# Minibinder design against a bacterial universal stress protein

Target sequence: MFKKILVPLDGSKFSEAVLPQVRSLAQMYQAEVFVLQVTEPLRPSLYPQGVALLEQLVREMRAEANAYTHKMATTLNDQDIRAHAEVVDAVNIANAILSYAEAKGVDLIALSTHGRSGVSRWLLGSTADKVIHGATVPVLLVRPNLSEGGQSGGVA

Starting binder: MEELKKELEERVKEILEKNGYDPSEVKVEVKAEFGDYILSAIIKKGDVRLSADIKKGGIPIVEGENANDEKSIVLFVQLLVIMQTLSKKLR

A model of the two together, with the target as the first chain:
């Protein structure tokens, strides 16, 4: 049924709220999991004289995203789930998620209703809202516990 | 639409019974042609809340709140499968 699950994460504990459900789904259906983080590319037109510094900062941001997604994928693999770490550069995060889902032929997008720019419990994050409206495959959402704060279990 | 609403009600009842849920502990609400949604269901047990919707365009969207135990996760996935099955009848 669900064999390829896309899991967008942004490094925040709020985005990680979906992981318990993803772990159980992947074990139940023996699914592959694609852990995706989208990073912002350079905007050279804003910093023509600082391009070398901006390139270094982007390289560091991408290295952090690679390390984060690899950590998440490794934790899932240690639990016998086939997981892949993916990092994509894009300005429009939701479009990047949707395009990646189509390119990999995923059959489920699983994400938190909130990421690092979390708001009240009653609202959707802007990325989740755009993914819901643009998705061509089922979307599974998990609402994080915003009021409890402070605890992130990672993929455990 | 009344036929799909009735089918959703029946299928939700079936998965609740199959998974050993006590009907007195679970609240179920099913609606058809509600706002921007063609078909929707809400299942509540204690502080666990599962909701499922099929929007115009026929794509299922499911949401879980406090559904981290194995029994709730299984129910959540089964609800997703029901909504996917019914969404094919809307196309």
């Amino acid at each position: 049924m669900f064999k390829k699950i896309l899991v967008p994460l942004d490094g925040s504990k709020f985005s990680e709220a979906v992981l318990p459900q993803v772990r159980s789904l992947a074990q139940m259906y023996q699914a592959e999991v694609f852990v995706l983080q989208v990073t912002e590319p350079l905007r050279p037109s804003l910093y023509p004289q600082g391009v070398a510094l901006l390139e270094q900062l982007v390289r560091e941001m991408r290295a952090e995203a690679n390390a984060y997604t690899h950590k998440m994928a490794t934790t899932l693999n240690d639990q016998d789930i086939r997981a892949h770490a993916e990092v994509v550069d894009a300005v429009n995060i939701a479009n990047a998620i949707l395009s990646y889902a189509e390119a990999k032929g995923v059959d489920l997008i699983a994400l938190s209703t909130h990421g690092r720019s979390g708001v009240s419990r009653w609202l959707l994050g802007s990325t989740a809202d755009k993914v819901i409206h643009g998705a061509t495959v089922p979307v599974l959402l998990v609402r994080p516990n915003l009021s409890e704060g402070g605890q992130s279990g990672g993929v455990a | 639409m009344e036929e799909l609403k009735k089918e959703l009600e029946e299928r939700v009842k079936e998965i609740l019974e199959k998974n050993g849920y006590d009907p007195s502990e679970v609240k179920v609400e099913v609606k058809a042609e509600f706002g921007d949604y063609i078909l929707s269901a809400i299942i509540k047990k204690g502080d666990v809340r599962l909701s499922a919707d099929i929007k115009k365009g026929g794509i299922p969207i499911v949401e879980g709140e406090n559904a981290n135990d194995e029994k709730s996760i299984v129910l959540f996935v089964q609800l997703l499968v029901i909504m996917q099955t019914l969404s094919k009848k809307l196309r």

All structures and binding outcomes here were computed from predicted interfaces rather than measured.

## 1. P60E+E65K

P60E+E65K was predicted to be severely damaging. In the binder's fourth strand, P60 had rested against target P138 and made a backbone hydrogen bond with V139, while E65 had formed a salt bridge with target R121 and touched R143. The mutant could not be placed reliably. Lysine near arginines may have been repelled, although P60E could also have contributed.

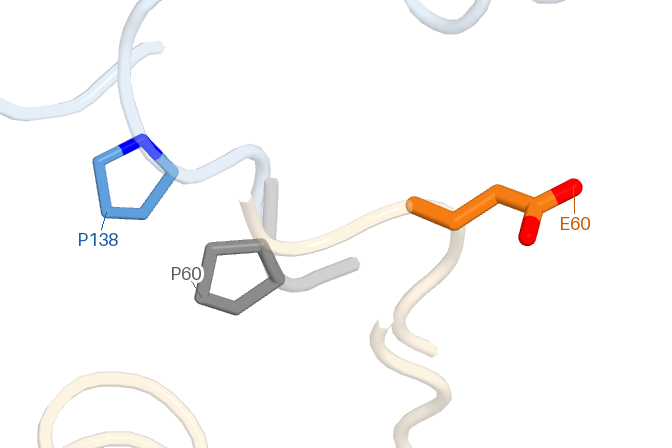
P60E near target P138, overlaid on the earlier pose, with the old side chain gray, the new one orange and target residues blue. In every panel, a dashed line is a polar contact in that particular model; only those that persist from model to model count as bonds in the text.

## 2. I59K+V77A

With I59K+V77A, predicted binding was far worse. Binder I59, in the fourth strand, had lain against target T136, and V77, in the second helix, against target L25. No dependable pose emerged. Adding charge at one nonpolar contact and shrinking another could each have loosened the fit.

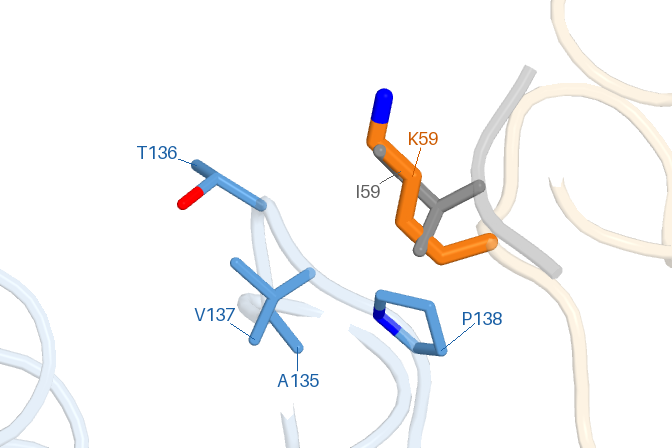
I59K beside target A135, T136, V137 and P138.

## 3. P60A+V81T

P60A+V81T was predicted to be advantageous. In the binder's second helix, V81 had only grazed target F2 and Y29, whereas the similarly sized threonine offered a hydroxyl and hydrogen-bonded to Y29. That bond plausibly helped, though the mutations were not separated. Binder A60 kept the backbone bond to target V139 but gave up P138, and binder V62 lost its packing against target L140. This mutant became the parent sequence.

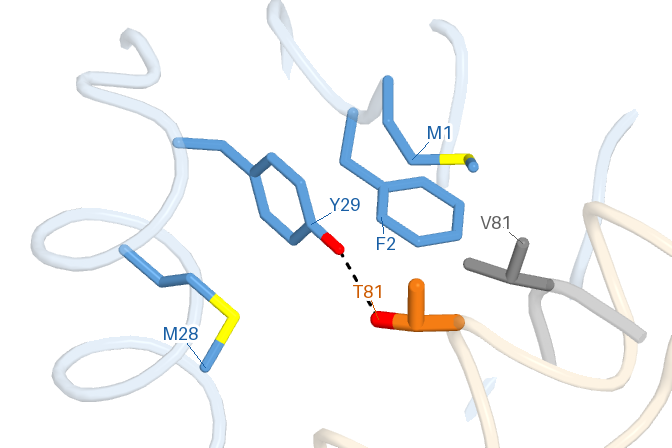
V81T with target M1, F2, M28 and Y29.

## 4. A52G+I59V

The A52G+I59V mutant was predicted to bind much worse. Binder position 52, in the third strand, had no consistent target contact before or after. I59 had leaned on target T136 and V137, but valine merely brushed that area. The pose moved, and binder K55, I73 and L80 lost contacts with target I132, P20 and L140, respectively. Glycine favors strands poorly and may have unsettled the binder's sheet.

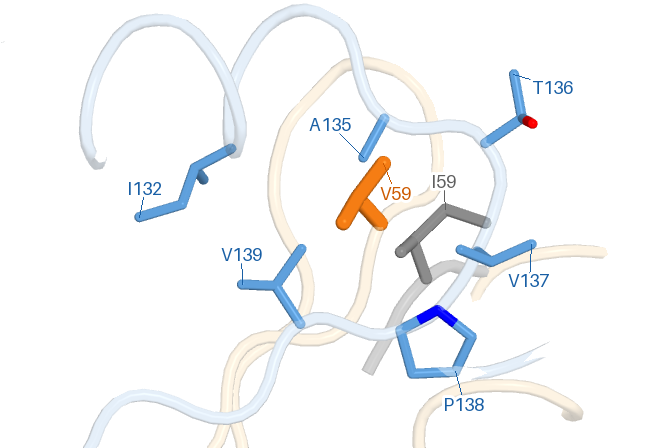
I59V near target I132 and the stretch from A135 to V139.

## 5. G64D+A67P

A large loss in predicted binding followed G64D+A67P. Binder G64 had paired its backbone with target L141 and R143, and the backbone of A67, in the following loop, had hydrogen-bonded to target Q21. The mutant's placement was too uncertain to interpret. Aspartate may have disturbed the strand pairing, or proline, which is rigid and lacks an amide hydrogen, may have distorted the loop.

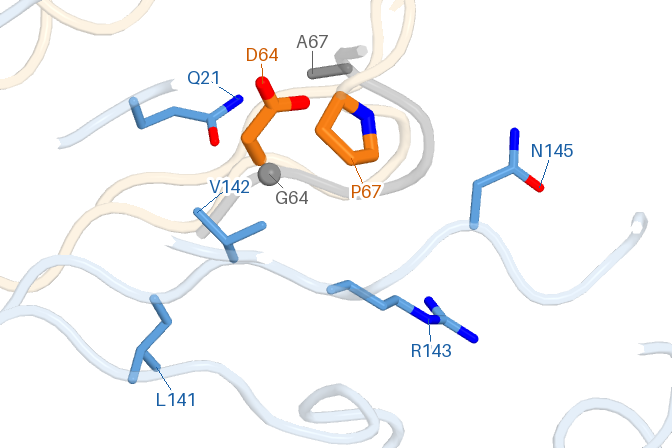
G64D+A67P with target Q21, L141, V142, R143 and N145.

## 6. I59V+Q84T

I59V+Q84T was predicted to bind better than the parent sequence. Binder V59 held on to target T136 but not V137. In the second helix, T84 touched target M1, F2 and P138 as glutamine had, and nearby T81 gained contact with M1. The compact threonine may have suited this largely nonpolar patch. Both mutations were carried forward. Since mutant 4 also contained I59V, its loss probably arose from A52G or that particular combination.

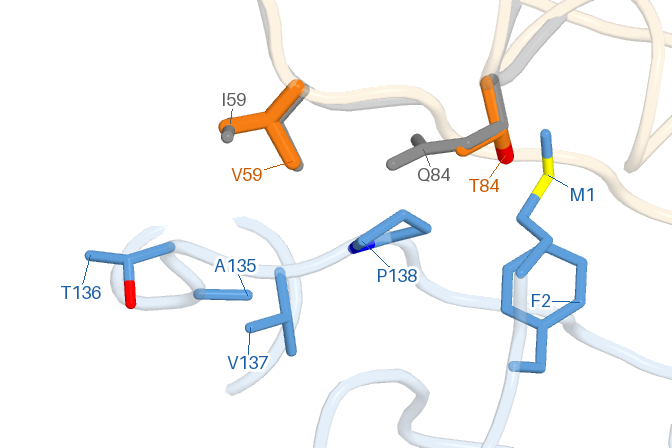
I59V+Q84T with target M1, F2 and A135 to P138.

## 7. V62I+V77K

Predicted binding fell sharply with V62I+V77K. Binder I62 preserved the backbone bonds to target V139 and L141 and added packing against L140. K77 still met target L25 and M28, as valine had. Binder I61 gained target L141, but L80 lost L140 and T84 lost P138. A long, charged residue against leucine and methionine may have pushed the helix out of place.

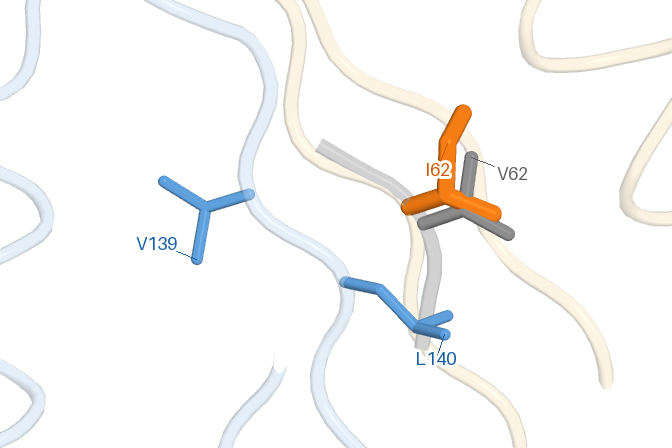
V62I beside target V139 and L140.

## 8. G64I+L80I

G64I+L80I was predicted to be strongly damaging. Binder L80, in the second helix, had filled a hydrophobic patch of target F2, L25, L108 and L140, of which isoleucine reached only F2. Its branching close to the backbone probably fitted less well. Binder I64 retained the strand bonds and touched target Q21. Other contacts rearranged, with binder I73 losing target P20 and F76 exchanging V142 for L25, so either mutation could have been responsible.

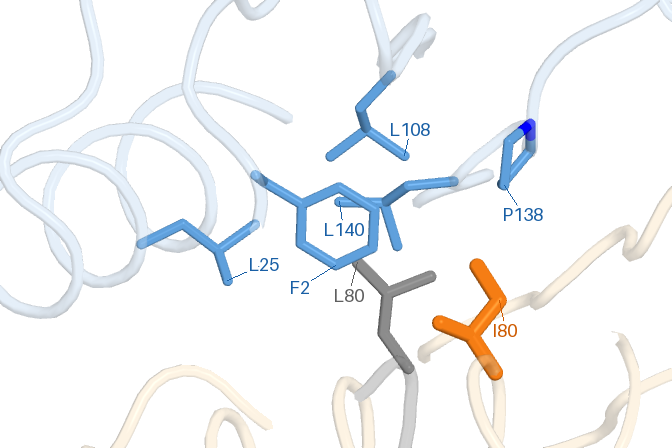
L80I among target F2, L25, L108, P138 and L140.

## 9. N66K+N68F

The model predicted far worse binding for N66K+N68F. In the loop after the binder's fourth strand, N66 had hydrogen-bonded to and rested against target N145, which N68 touched lightly. No trustworthy complex was obtained. Asparagine often supports tight turns, so the larger replacements might have cost both the loop's shape and its polar contact.

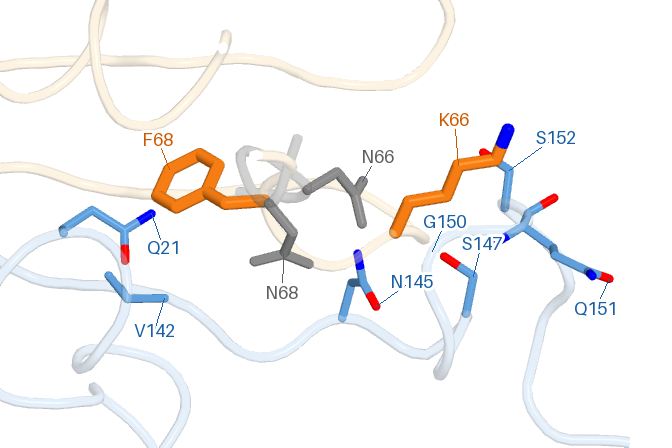
N66K+N68F overlaid on the earlier pose, near target Q21, V142, N145 and S152.

## 10. V62I+V77T

V62I+V77T was predicted to bind worse. Binder I62 kept its backbone pairing, while T77 retained target L25 and M28 and added a hydrogen bond to S24. However, binder L80 again lost target L140. Only position 77 differed from mutant 7, so threonine was less damaging there than lysine, perhaps because it is uncharged and shaped like valine. The remaining loss could have come from its polarity or from the shared V62I.

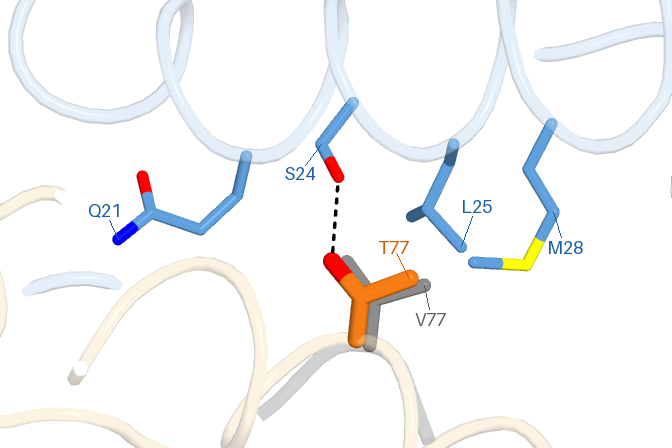
V77T with target Q21, S24, L25 and M28.

## 11. K55N+F76H

For K55N+F76H, the prediction was better binding. In the binder's second helix, F76 had contacted target Q21, L140 and V142. Histidine lost V142 but kept the others and hydrogen-bonded to Q21 and the L141 backbone, while binder V77 gained contact with Q21. In the third strand, N55 gave up lysine's bonds to the backbone of target I132, H133 and A135. A ring able to both pack and hydrogen-bond was the likelier source of the gain, though it was not tested alone. This mutant became the parent sequence.

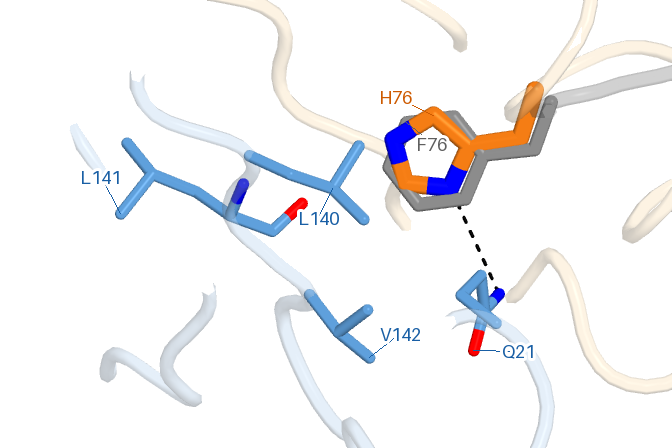
F76H with target Q21, L140, L141 and V142.

## 12. G64Q+L80F

G64Q+L80F was predicted to be damaging. Binder F80 covered the same hydrophobic patch as leucine. Q64 hydrogen-bonded to target Q21 and N145 but lost glycine's pairing with L141 and R143. The pose shifted, and binder G58 replaced V62 as a backbone partner of target V139. Added bulk at either position may have forced the strand out of alignment.

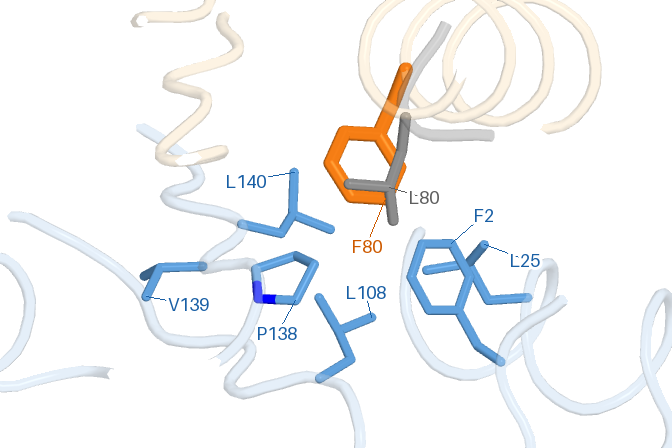
L80F among target F2, L25, L108 and P138 to L140.

## 13. Y37R+A67V

Y37R+A67V was predicted to be tolerated, with little change in binding. Binder loop position 37 made no lasting target contact as either residue. V67 only skimmed target Q21, where alanine had made a backbone hydrogen bond, suggesting that this bond was not essential. The parent sequence was retained.

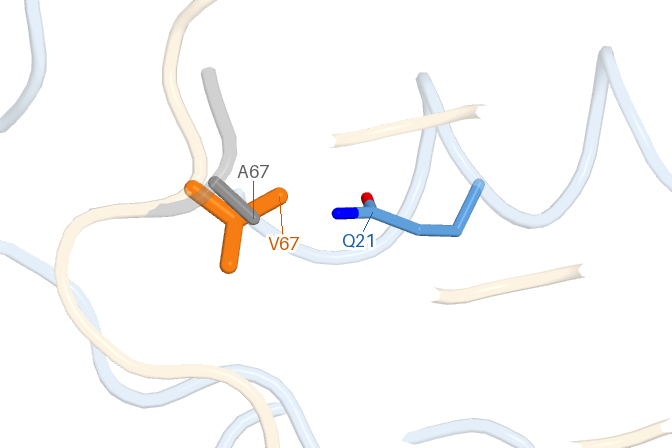
A67V next to target Q21.

## 14. A60P+L90I

Predicted binding stayed about level with A60P+L90I, and neither mutation was kept. Restoring proline at binder position 60 recovered the contact with target P138 and preserved the backbone bond to V139. Position 90, at the end of the second helix, had no steady target contact either way. This hinted that V81T had supplied the gain in mutant 3, although the surrounding sequence had since changed.

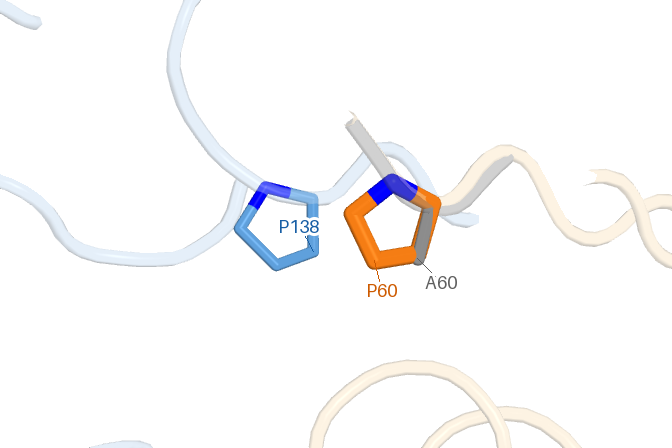
A60P beside target P138.

## 15. Y37E+T84V

The Y37E+T84V mutant was predicted to be neutral and was not adopted. Binder position 37 again had no regular target partner. V84 met target M1, F2 and P138 just as threonine had, suggesting that a compact shape mattered more there than the hydroxyl.

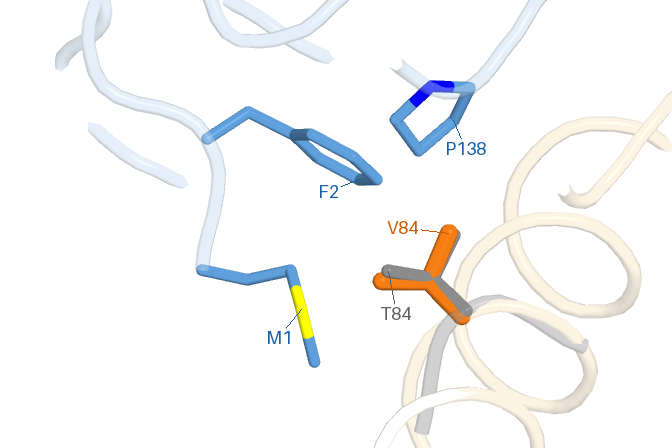
T84V with target M1, F2 and P138.

## 16. A67Y+I73L

A67Y+I73L was predicted to bind worse than the parent sequence. In place of alanine's backbone bond to target Q21, binder Y67 hydrogen-bonded to Q21 and the A17 backbone and lay against Q21 and V142. In the second helix, L73 kept isoleucine's contacts with target P20 and Q21. These contacts did not explain the loss.

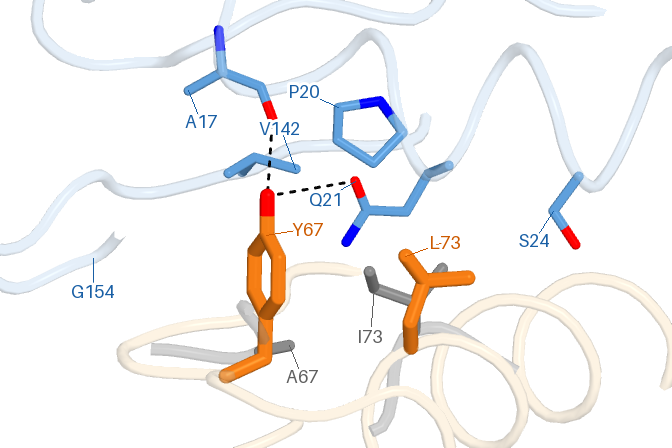
A67Y+I73L with target A17, P20, Q21, S24 and V142.

## Final design

Mutant 11 was the best overall. It carried K55N+I59V+P60A+F76H+V81T+Q84T, had a confidently modelled interface and was predicted to bind far better than the starting design.

Final sequence: MEELKKELEERVKEILEKNGYDPSEVKVEVKAEFGDYILSAIIKKGDVRLSADINKGGVAIVEGENANDEKSIVLHVQLLTIMTTLSKKLR

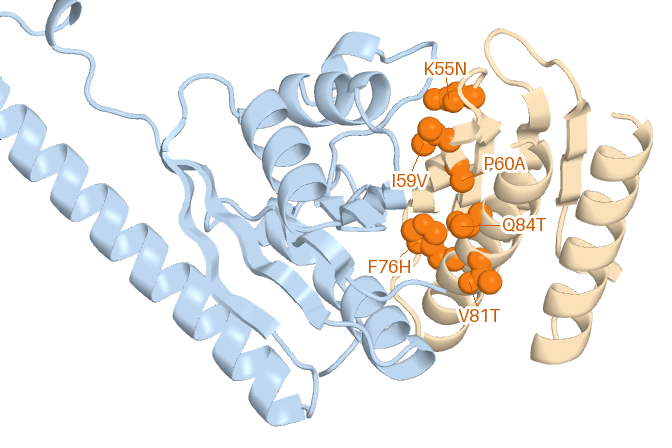
The final complex, with the target pale blue, the binder pale orange and side chains that differ from the start as orange spheres.

## What this target wants from a binder

The predictions favored a strand paired with the target's V139 to R143 edge through the backbones of binder residues 60, 62, 64 and 66. Glycine was preferred at 64, where every replacement appeared in a worse mutant, although always alongside another mutation. Alanine and proline both suited 60. Nonpolar V59, I61 and V62 met target T136, I132 and L140, while acidic E63 and E65 complemented target R116 and R143.

Along the binder's second helix, the predictions favored I73 against target P20 and Q21, valine at 77 against L25, and leucine at 80 in the F2, L25, L108 and L140 patch. Polar groups fitted where they had partners, with H76 bonding to target Q21 and the L141 backbone, and T81 to Y29. A compact threonine or valine suited position 84.

Changes to avoid, judging from paired mutations, included lysine at binder positions 59, 65 or 77, glycine at 52, isoleucine at 62, reshaping L80, proline or tyrosine at 67, and large replacements for N66 and N68. Extra hydrogen bonds alone did not ensure better predicted binding, and the favored designs preserved both the strand pairing and the helix's hydrophobic fit.